# Side-chain changes in an antibody Fv modelled against a Microviridae nonstructural protein

The target is a nonstructural protein from Microviridae sp., possibly a single domain of it: MQKSVYAVYDCKAQIFGNPFFALNDGVALRDFSTAATDPASTISQHPVDFSLFKIGMYDDFKGQLMPLEANINLGLASQFTQGELNVS

The starting design is an antibody Fv: VH: QVQLVQSGAEVKKPGASVKLSCKASGFNFTAYSISWVRQAPGQGLEWMGEIYPYDGDTNYAQKFQGRVTITADTSTSTAYMELSSLRSEDTAVYYCARVSVLFNDSGVLTYAKVLTSWGQGTLVTVSS VL: DIQMTQSPSSLSASVGDKVTITCHASQGISNQLAWYQQKPGKAPKPLIYANSRLFSGVPSRFSGGGSGADYTLTISSLQPEDFATYYCQQSYDEPWTFGQGTKVEIK

Backbone model:
């Protein structure tokens, strides 16, 4: 099985957080958006500083981590705090 | 302040269905998944499934697949769980809980999912 | 499904005792583990997330440890309000699963 690998980039500290898995980009973005909304999460405190990146794939049958040719920026946390305005 | 308020206790006969409600307030209802977790008397906790109210996407534990339906009404900020073909072993307290996703650090951002806010629970009794 | 096995299932302790509860997962869960406290008639309350991180308002006498498939919850000096049932929970893979619980009782 292959899982997508993601990490959150802190542009002020210039470092990626710990990598995490998600089934696909939609799930990773959902989780990032939830965290960007939650005042208990660090990224909601300074949402212009944090971006979600897709950084690779992991094959759990082969035990292989496969980096992408380049990391893919999936969006800035502040872009997803605006999504809250669509809540009824 | 985050609240999840659940509907009242139910008494059902085997073979019936039950539909429980979970009304959310104090947070952006569509931004958080809502899980349902049950606890039989004197027993541990069992995750049943969840819904992401923004798009209605659901995921169910295989044990309940075919018997459970989780829905959300974003206009009333209310999640629902329906369990059909009730059996005596379905007697339990049923909780709804908000799923939080945290990227918190003491040096490095660490991804975590956790059930942070729980409803008060709803007792469902299934007896002949 | 990932099975979570807690040990012990119950224990008796006195105020001031150090208490350790273990949680074994049927596979590695990459520190995606939470601990909950539940008192009779109440919903569970989160204590620890991501194995070792305390929720806001949780006393520092609580700590989490371990890695891979084996995790611990430690209460360094038990207080009267700590007599409760404790559950571990993995969030590594769905369905999310809980340990069977550990009841901590007054000796």
């Amino acid at each position: 099985m292959q899982k997508s690998v993601y990490a959150v980039y802190d542009c002020k500290a210039q470092i990626f957080g710990n990598p995490f898995f998600a089934l696909n980009d939609g799930v990773a973005l959902r989780d990032f958006s939830t965290a960007a909304t939650d005042p208990a999460s660090t990224i909601s405190q300074h949402p212009v500083d944090f971006s979600l990146f897709k950084i690779g794939m992991y094959d759990d049958f082969k035990g292989q981590l496969m980096p992408l040719e380049a990391n893919i920026n999936l969006g800035l946390a502040s872009q997803f705090t605006q999504g809250e305005l669509n809540v009824s | 302040q985050v609240q999840l308020v659940q509907s009242g206790a139910e008494v059902k006969k085997p073979g019936a269905s039950v539909k429980l409600s979970c009304k959310a307030s104090g947070f952006n209802f569509t931004a958080y998944s809502i899980s349902w977790v049950r606890q039989a008397p004197g027993q541990g906790l069992e995750w049943m499934g969840e819904i992401y109210p923004y798009d209605g996407d659901t995921n169910y534990a295989q044990k309940f697949q075919g018997r459970v339906t989780i829905t959300a009404d974003t206009s009333t900020s209310t999640a629902y769980m329906e369990l059909s073909s009730l059996r005596s072993e379905d007697t339990a307290v049923y909780y709804c809980a908000r799923v939080s996703v945290l990227f918190n650090d003491s040096g490095v951002l660490t991804y975590a999912k956790v059930l942070t806010s729980w409803g008060q629970g709803t007792l469902v009794t299934v007896s002949s | 499904d990932i099975q979570m096995t807690q040990s012990p299932s119950s224990l008796s302790a006195s105020v001031g005792d150090k208490v350790t509860i273990t949680c074994h997962a049927s596979q590695g869960i990459s520190n995606q583990l939470a601990w909950y406290q539940q008192k009779p008639g109440k919903a569970p309350k989160p204590l620890i997330y991501a194995n070792s991180r305390l929720f806001s308002g949780v006393p520092s006498r609580f700590s989490g440890g371990g890695s891979g498939a084996d995790y611990t919850l430690t209460i360094s000096s038990l207080q009267p309000e700590d007599f409760a049932t404790y559950y571990c929970q993995q969030s590594y893979d769905e369905p999310w699963t809980f340990g069977q619980g550990t009841k901590v009782e007054i000796k």

Binder residues carry the prefix H: (heavy chain) or L: (light chain), and target residues have none. Numbering runs sequentially along each chain and follows no antibody scheme. All structures and outcomes here are computed predictions, and none has been measured experimentally.

The site combines strand residues such as Val8, Phe20 and Phe50, a helical stretch that includes Arg30, Asp31 and Thr34, and loops around Asn18 and Asp38. CDR-H3 reaches across these elements, while CDR-H1 and CDR-H2 lie along the helix. Each trial is compared with the parent sequence, meaning the best design up to that point.

## H:A31K

The change H:A31K in CDR-H1 gives no clear predicted gain or loss. Lysine keeps alanine's backbone hydrogen bond to Thr34 and its contact with Thr37, and adds a hydrogen bond to Ser33. The new bond may be too exposed to water to add much. The parent sequence keeps alanine.

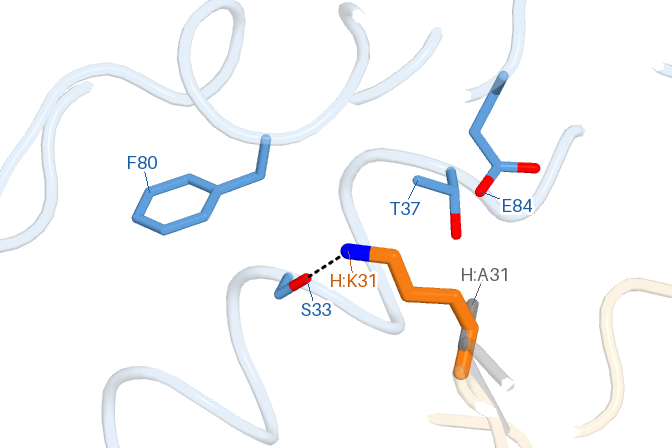
H:A31K near Ser33, Thr37 and Glu84, with the old side chain gray, the new one orange and target residues blue. These views use one predicted model apiece and draw its polar contacts as dashes; the description keeps to bonds found in a majority of the models.

## H:D105Y

H:D105Y, in CDR-H3, brings a predicted gain and enters the parent sequence. Aspartate only grazes Thr42, whereas tyrosine rests against it and hydrogen-bonds to Asp10. A long, neutral hydrogen-bond donor plausibly suits this acidic neighbor better than another carboxylate. The gain comes even though H:Leu109 loses contact with Thr42 and H:Thr110 loses its hydrogen bond to Asn18.

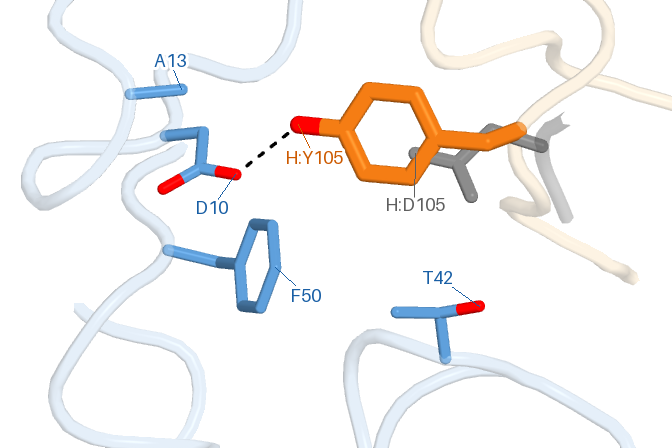
H:D105Y with target Asp10, Thr42 and Phe50.

## H:V108K

With H:V108K, also in CDR-H3, there is a predicted gain, and the change is carried forward. Valine lies against Gly17, while lysine lies against Asn18, and the hydrogen bond from H:Thr110 to Asn18 returns. Lysine forms no salt bridge, so the benefit may come from a flexible side chain letting the loop settle.

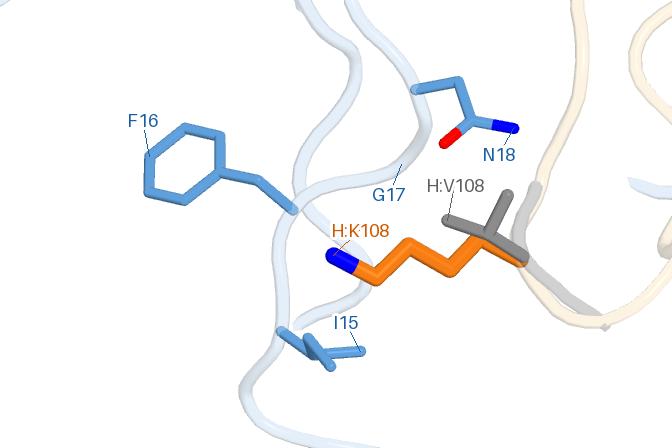
H:V108K beside the target segment from Ile15 to Asn18.

## H:K108R

H:K108R leaves the prediction essentially level, so lysine stays. Arginine extends the contact from Asn18 to Ile15 and Gly17. Covering more of this surface apparently adds little once a long, basic side chain is present.

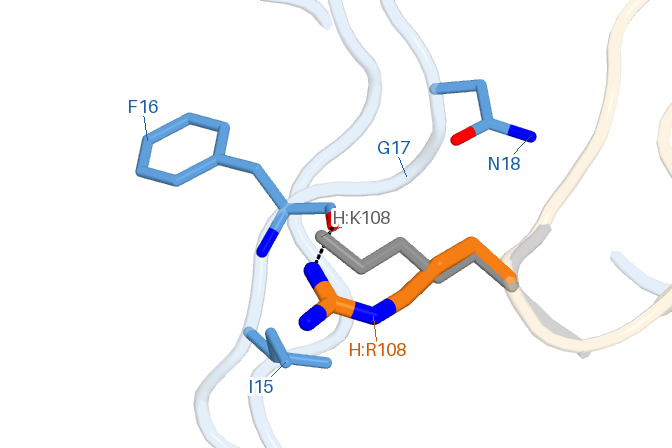
H:K108R with target Ile15, Gly17 and Asn18.

## H:N28T/L:R53F/L:F55Q

Together, H:N28T/L:R53F/L:F55Q yield a predicted gain, and all three join the parent sequence. In CDR-H1, H:Asn28 brushes Thr37, Leu85 and Asn86, while threonine only brushes Gln82. Neither CDR-L2 position touches the target consistently, before or after. Elsewhere, H:Leu102 gains contact with Asp38. These small differences do not explain the result, and no single change can be credited.

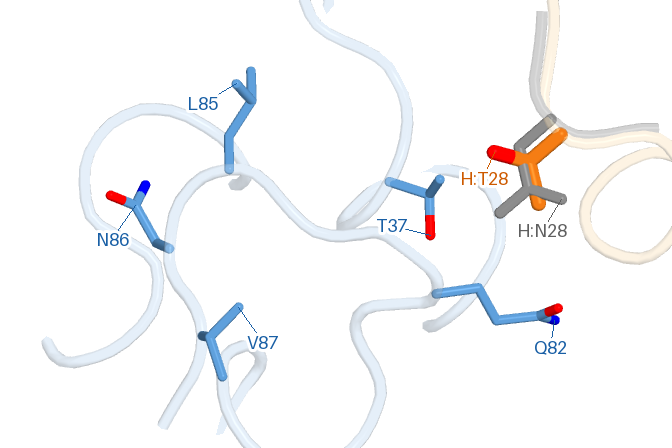
H:N28T with target Thr37, Gln82, Leu85 and Asn86.

## H:L109Y

H:L109Y in CDR-H3 produces a large predicted loss and is discarded. Leucine fits against Val8 and Phe50. Tyrosine keeps the Phe50 contact and the backbone hydrogen bond with Asn18, but leaves Val8, touches Thr42 and hydrogen-bonds to Asp10. H:Tyr105 loses its own bond to Asp10, and the salt bridge from H:Asp57 to Arg30 disappears. The larger, polar ring probably fits this hydrophobic patch poorly and competes with H:Tyr105.

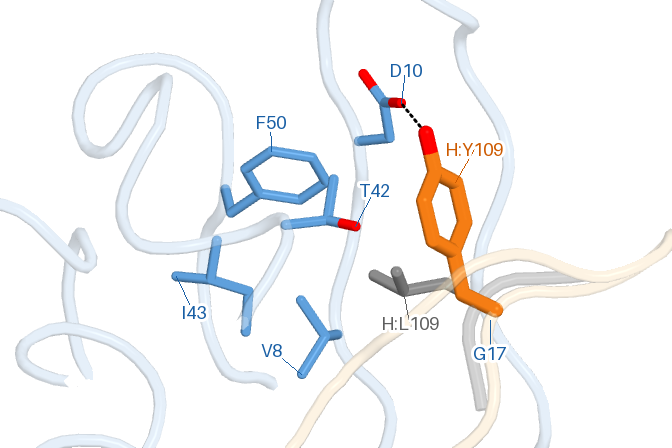
H:L109Y among target Val8, Asp10, Thr42 and Phe50.

## H:Y32H/H:F103I/H:K113N

The combination H:Y32H/H:F103I/H:K113N leads to a large predicted loss, and none of it is kept. In the parent sequence, H:Tyr32 lies against Thr34 and Asp38 and hydrogen-bonds to the latter, while H:Lys113 forms a salt bridge with Asp31. H:Phe103 occupies a hydrophobic pocket formed by Val8, Phe20, Phe32, Ala35 and Ile43. The variant cannot be placed reliably, so its contacts are unknown. Two smaller side chains and a lost charge could each contribute.

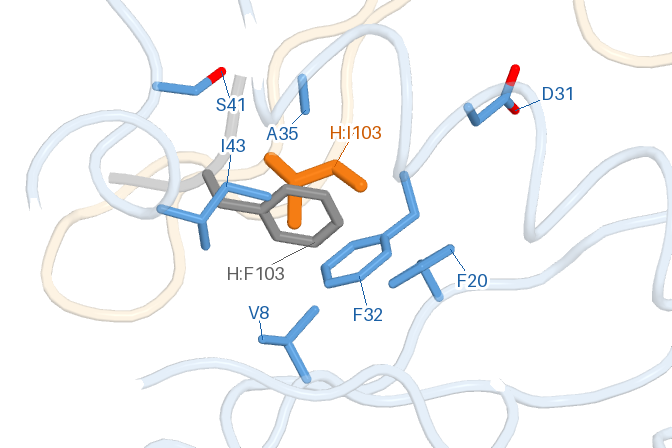
H:F103I with target Val8, Phe20, Phe32, Ala35 and Ile43.

## H:F103A

On its own, H:F103A causes a large predicted loss, and phenylalanine is retained. Alanine preserves the backbone hydrogen bonds to Ser41 and Thr42, but within the pocket it reaches only Ile43. H:Tyr111 also loses its bond to Asp31, H:Leu102 leaves Ser41, and Arg30 exchanges H:Asp57 for H:Glu50. New hydrogen bonds from H:Thr28 and H:Val101 do not compensate. The buried ring thus appears to anchor CDR-H3 in a way that backbone bonds alone cannot.

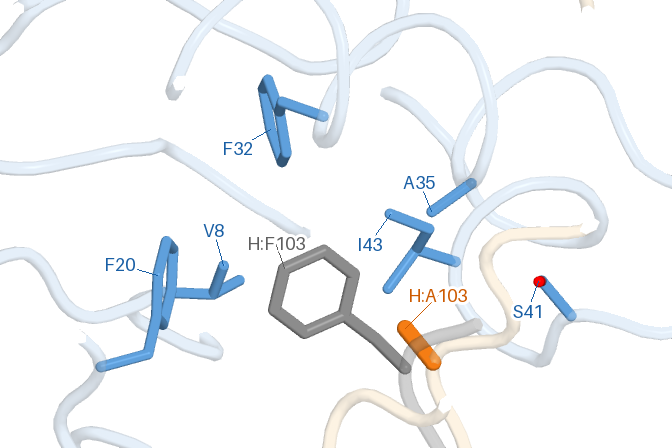
H:F103A surrounded by target Val8, Phe20, Phe32, Ala35 and Ile43.

## H:Y32I/H:Y52T/H:F103S

For H:Y32I/H:Y52T/H:F103S, the outcome is a large predicted loss, and the parent sequence stands. No dependable binding geometry emerges. The changes remove the hydroxyl that bonds to Asp38, the CDR-H2 tyrosine that lies on Arg30 and bonds to Gln82, and the pocket-filling ring. Given the result with alanine, a small, polar serine at H:103 could be enough to explain the loss, although it is not isolated here.

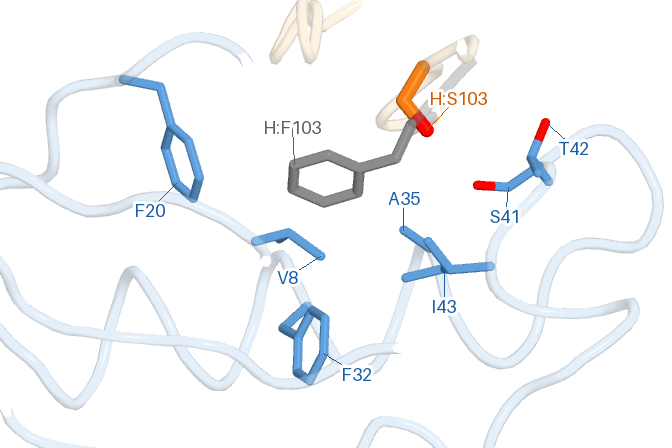
H:F103S, with the variant overlaid on the parent's pose, near target Val8, Phe20, Phe32 and Ile43.

## H:Y52S

A predicted loss follows H:Y52S in CDR-H2, so tyrosine remains. Serine still touches Arg30 but makes no hydrogen bond to Gln82, and H:Ala31 loses contact with Thr37. A new salt bridge from H:Asp55 to Arg30 does not make up the difference. Serine's hydroxyl presumably sits too close to the backbone to replace that of tyrosine.

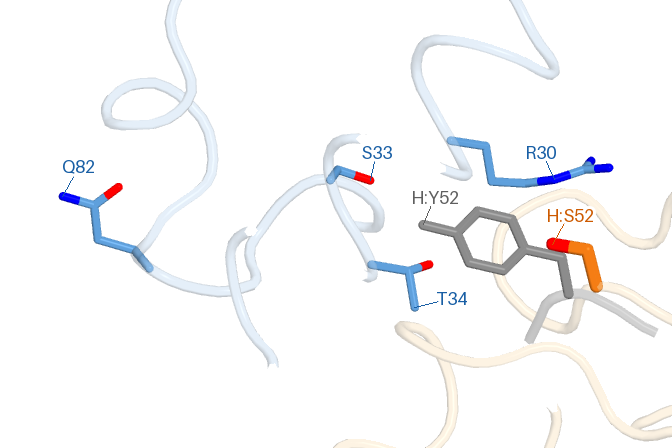
H:Y52S with target Arg30, Thr34 and Gln82.

## H:D57Y

H:D57Y, further along CDR-H2, makes little predicted difference and is not adopted. Aspartate's salt bridge with Arg30 gives way to glancing tyrosine contacts with Leu23 and Arg30. H:Glu50 now pairs with the arginine, which may be why the aspartate can be spared.

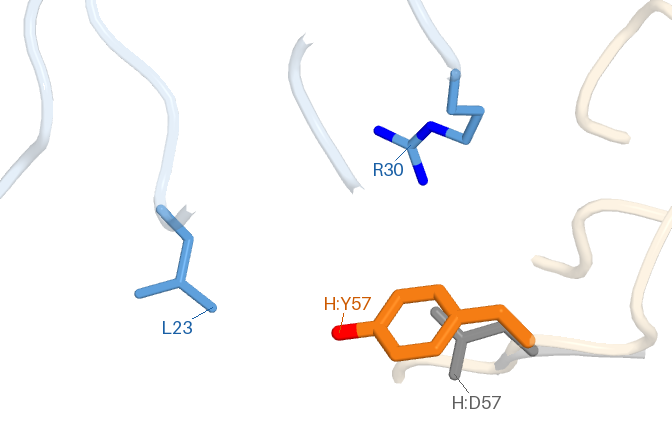
H:D57Y beside target Leu23 and Arg30.

## H:K108R in the updated parent sequence

Made on the parent sequence that now carries the CDR-H1 and CDR-L2 changes, H:K108R is predicted to be about neutral. As before, arginine touches Ile15 and Gly17 as well as Asn18, without evident benefit. Lysine is kept.

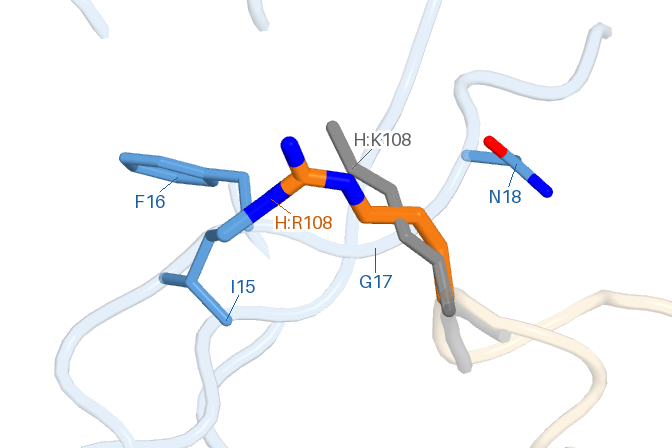
H:K108R alongside target residues Ile15 to Asn18.

## L:D93E

Neither a gain nor a loss is clearly predicted for L:D93E in CDR-L3, and aspartate stays. Both acids form a salt bridge with Lys3 while lying near the like charge of Asp60. H:Phe103 gains a backbone hydrogen bond to Thr42, but lengthening the acid leaves its own charge environment much the same.

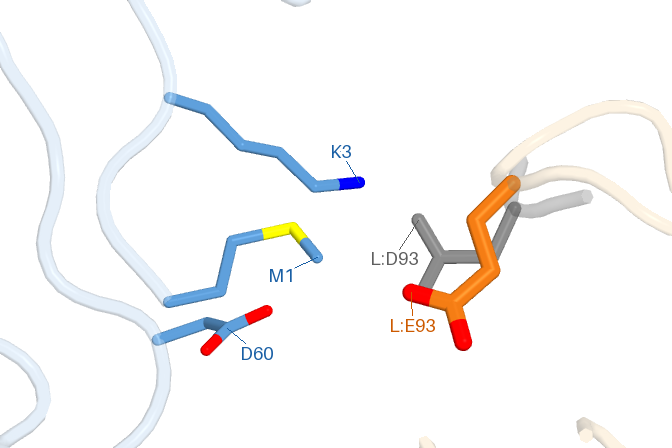
L:D93E with target Met1, Lys3 and Asp60.

## L:D93Q

L:D93Q leaves the predicted binding about where it was and is not carried forward. Neutral glutamine makes only marginal contact with Lys3 and Asp60, giving up both the attraction and the repulsion. The two may roughly cancel, which would explain why aspartate, glutamate and glutamine fare alike.

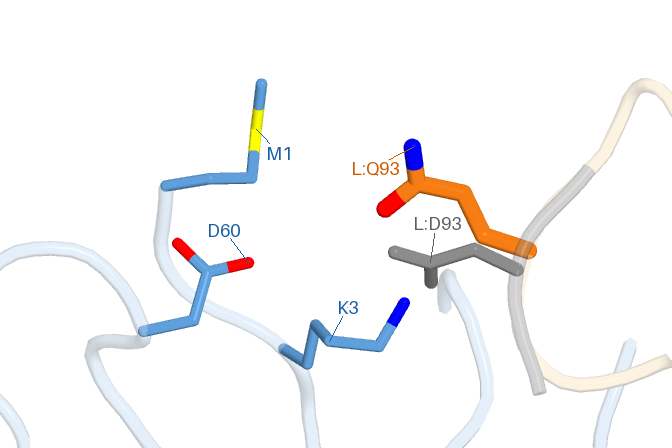
L:D93Q near target Lys3 and Asp60.

## H:F103S/H:L109I/H:Y111K

The CDR-H3 changes H:F103S/H:L109I/H:Y111K incur a large predicted loss and are dropped. The variant's position on the target is too uncertain to assign contacts. Besides removing the pocket-filling ring, it alters the branching of the side chain facing Val8 and Phe50. It also replaces H:Tyr111, which lies against Phe20 and Asp31 and hydrogen-bonds to the latter. Losing H:Phe103 may suffice, so the other two changes cannot be judged separately.

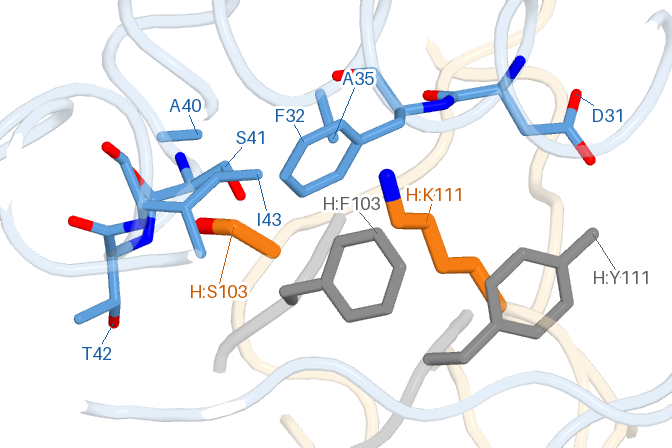
H:F103S/H:Y111K, overlaid on the parent's pose, with target Asp31, Phe32, Ala35 and Ile43.

## H:Y52Q

H:Y52Q results in a predicted loss, and the parent sequence again keeps tyrosine. Like serine, glutamine stays in touch with Arg30, but the bond to Gln82 and the contact between H:Ala31 and Thr37 both disappear. Since short and longer polar replacements behave similarly, the position seems to benefit from tyrosine's rigid ring and distal hydroxyl.

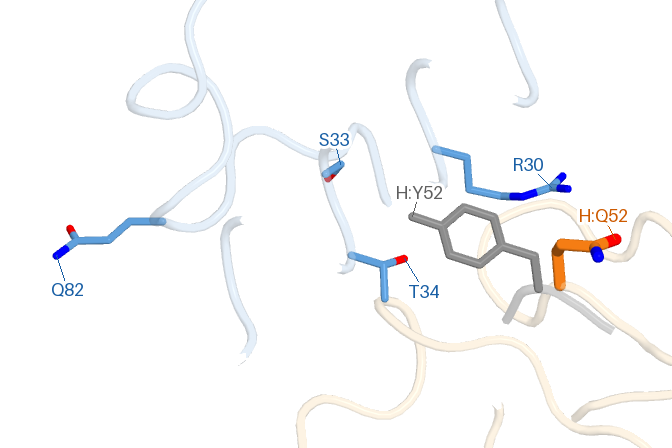
H:Y52Q among target Arg30, Thr34 and Gln82.

## The resulting design and the preferences of the site

The best design carries H:N28T/H:D105Y/H:V108K/L:R53F/L:F55Q. It shows a large predicted gain over the starting design, with moderate confidence in the modelled interface.

Its sequence is: VH: QVQLVQSGAEVKKPGASVKLSCKASGFTFTAYSISWVRQAPGQGLEWMGEIYPYDGDTNYAQKFQGRVTITADTSTSTAYMELSSLRSEDTAVYYCARVSVLFNYSGKLTYAKVLTSWGQGTLVTVSS VL: DIQMTQSPSSLSASVGDKVTITCHASQGISNQLAWYQQKPGKAPKPLIYANSFLQSGVPSRFSGGGSGADYTLTISSLQPEDFATYYCQQSYDEPWTFGQGTKVEIK

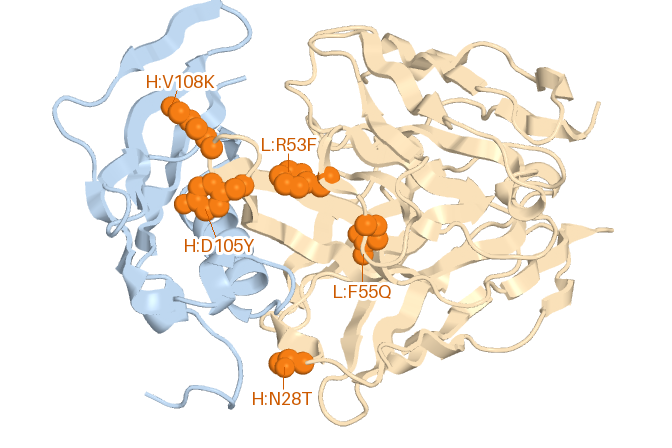
The whole final complex, with the target pale blue, the binder pale orange and side chains that differ from the start as orange spheres.

The predictions favor a hydrophobic core supplied by CDR-H3, with phenylalanine at H:103 filling the pocket around Phe20 and Phe32, and leucine at H:109 against Val8 and Phe50. Around that core, they favor tyrosine at H:105 to reach Asp10, tyrosine at H:52 to span Arg30 and Gln82, and lysine or arginine at H:108 beside Asn18. H:Tyr32 and H:Arg98 engage Asp38, and H:Tyr111 and H:Lys113 engage Asp31, although none of these is tested alone.

H:31, H:57 and L:93 tolerate the replacements tried, with no clear predicted gain. The changes to avoid, by these predictions, are shrinking H:Phe103, putting a bulky, polar ring at H:109, and replacing H:Tyr52 with a smaller polar side chain.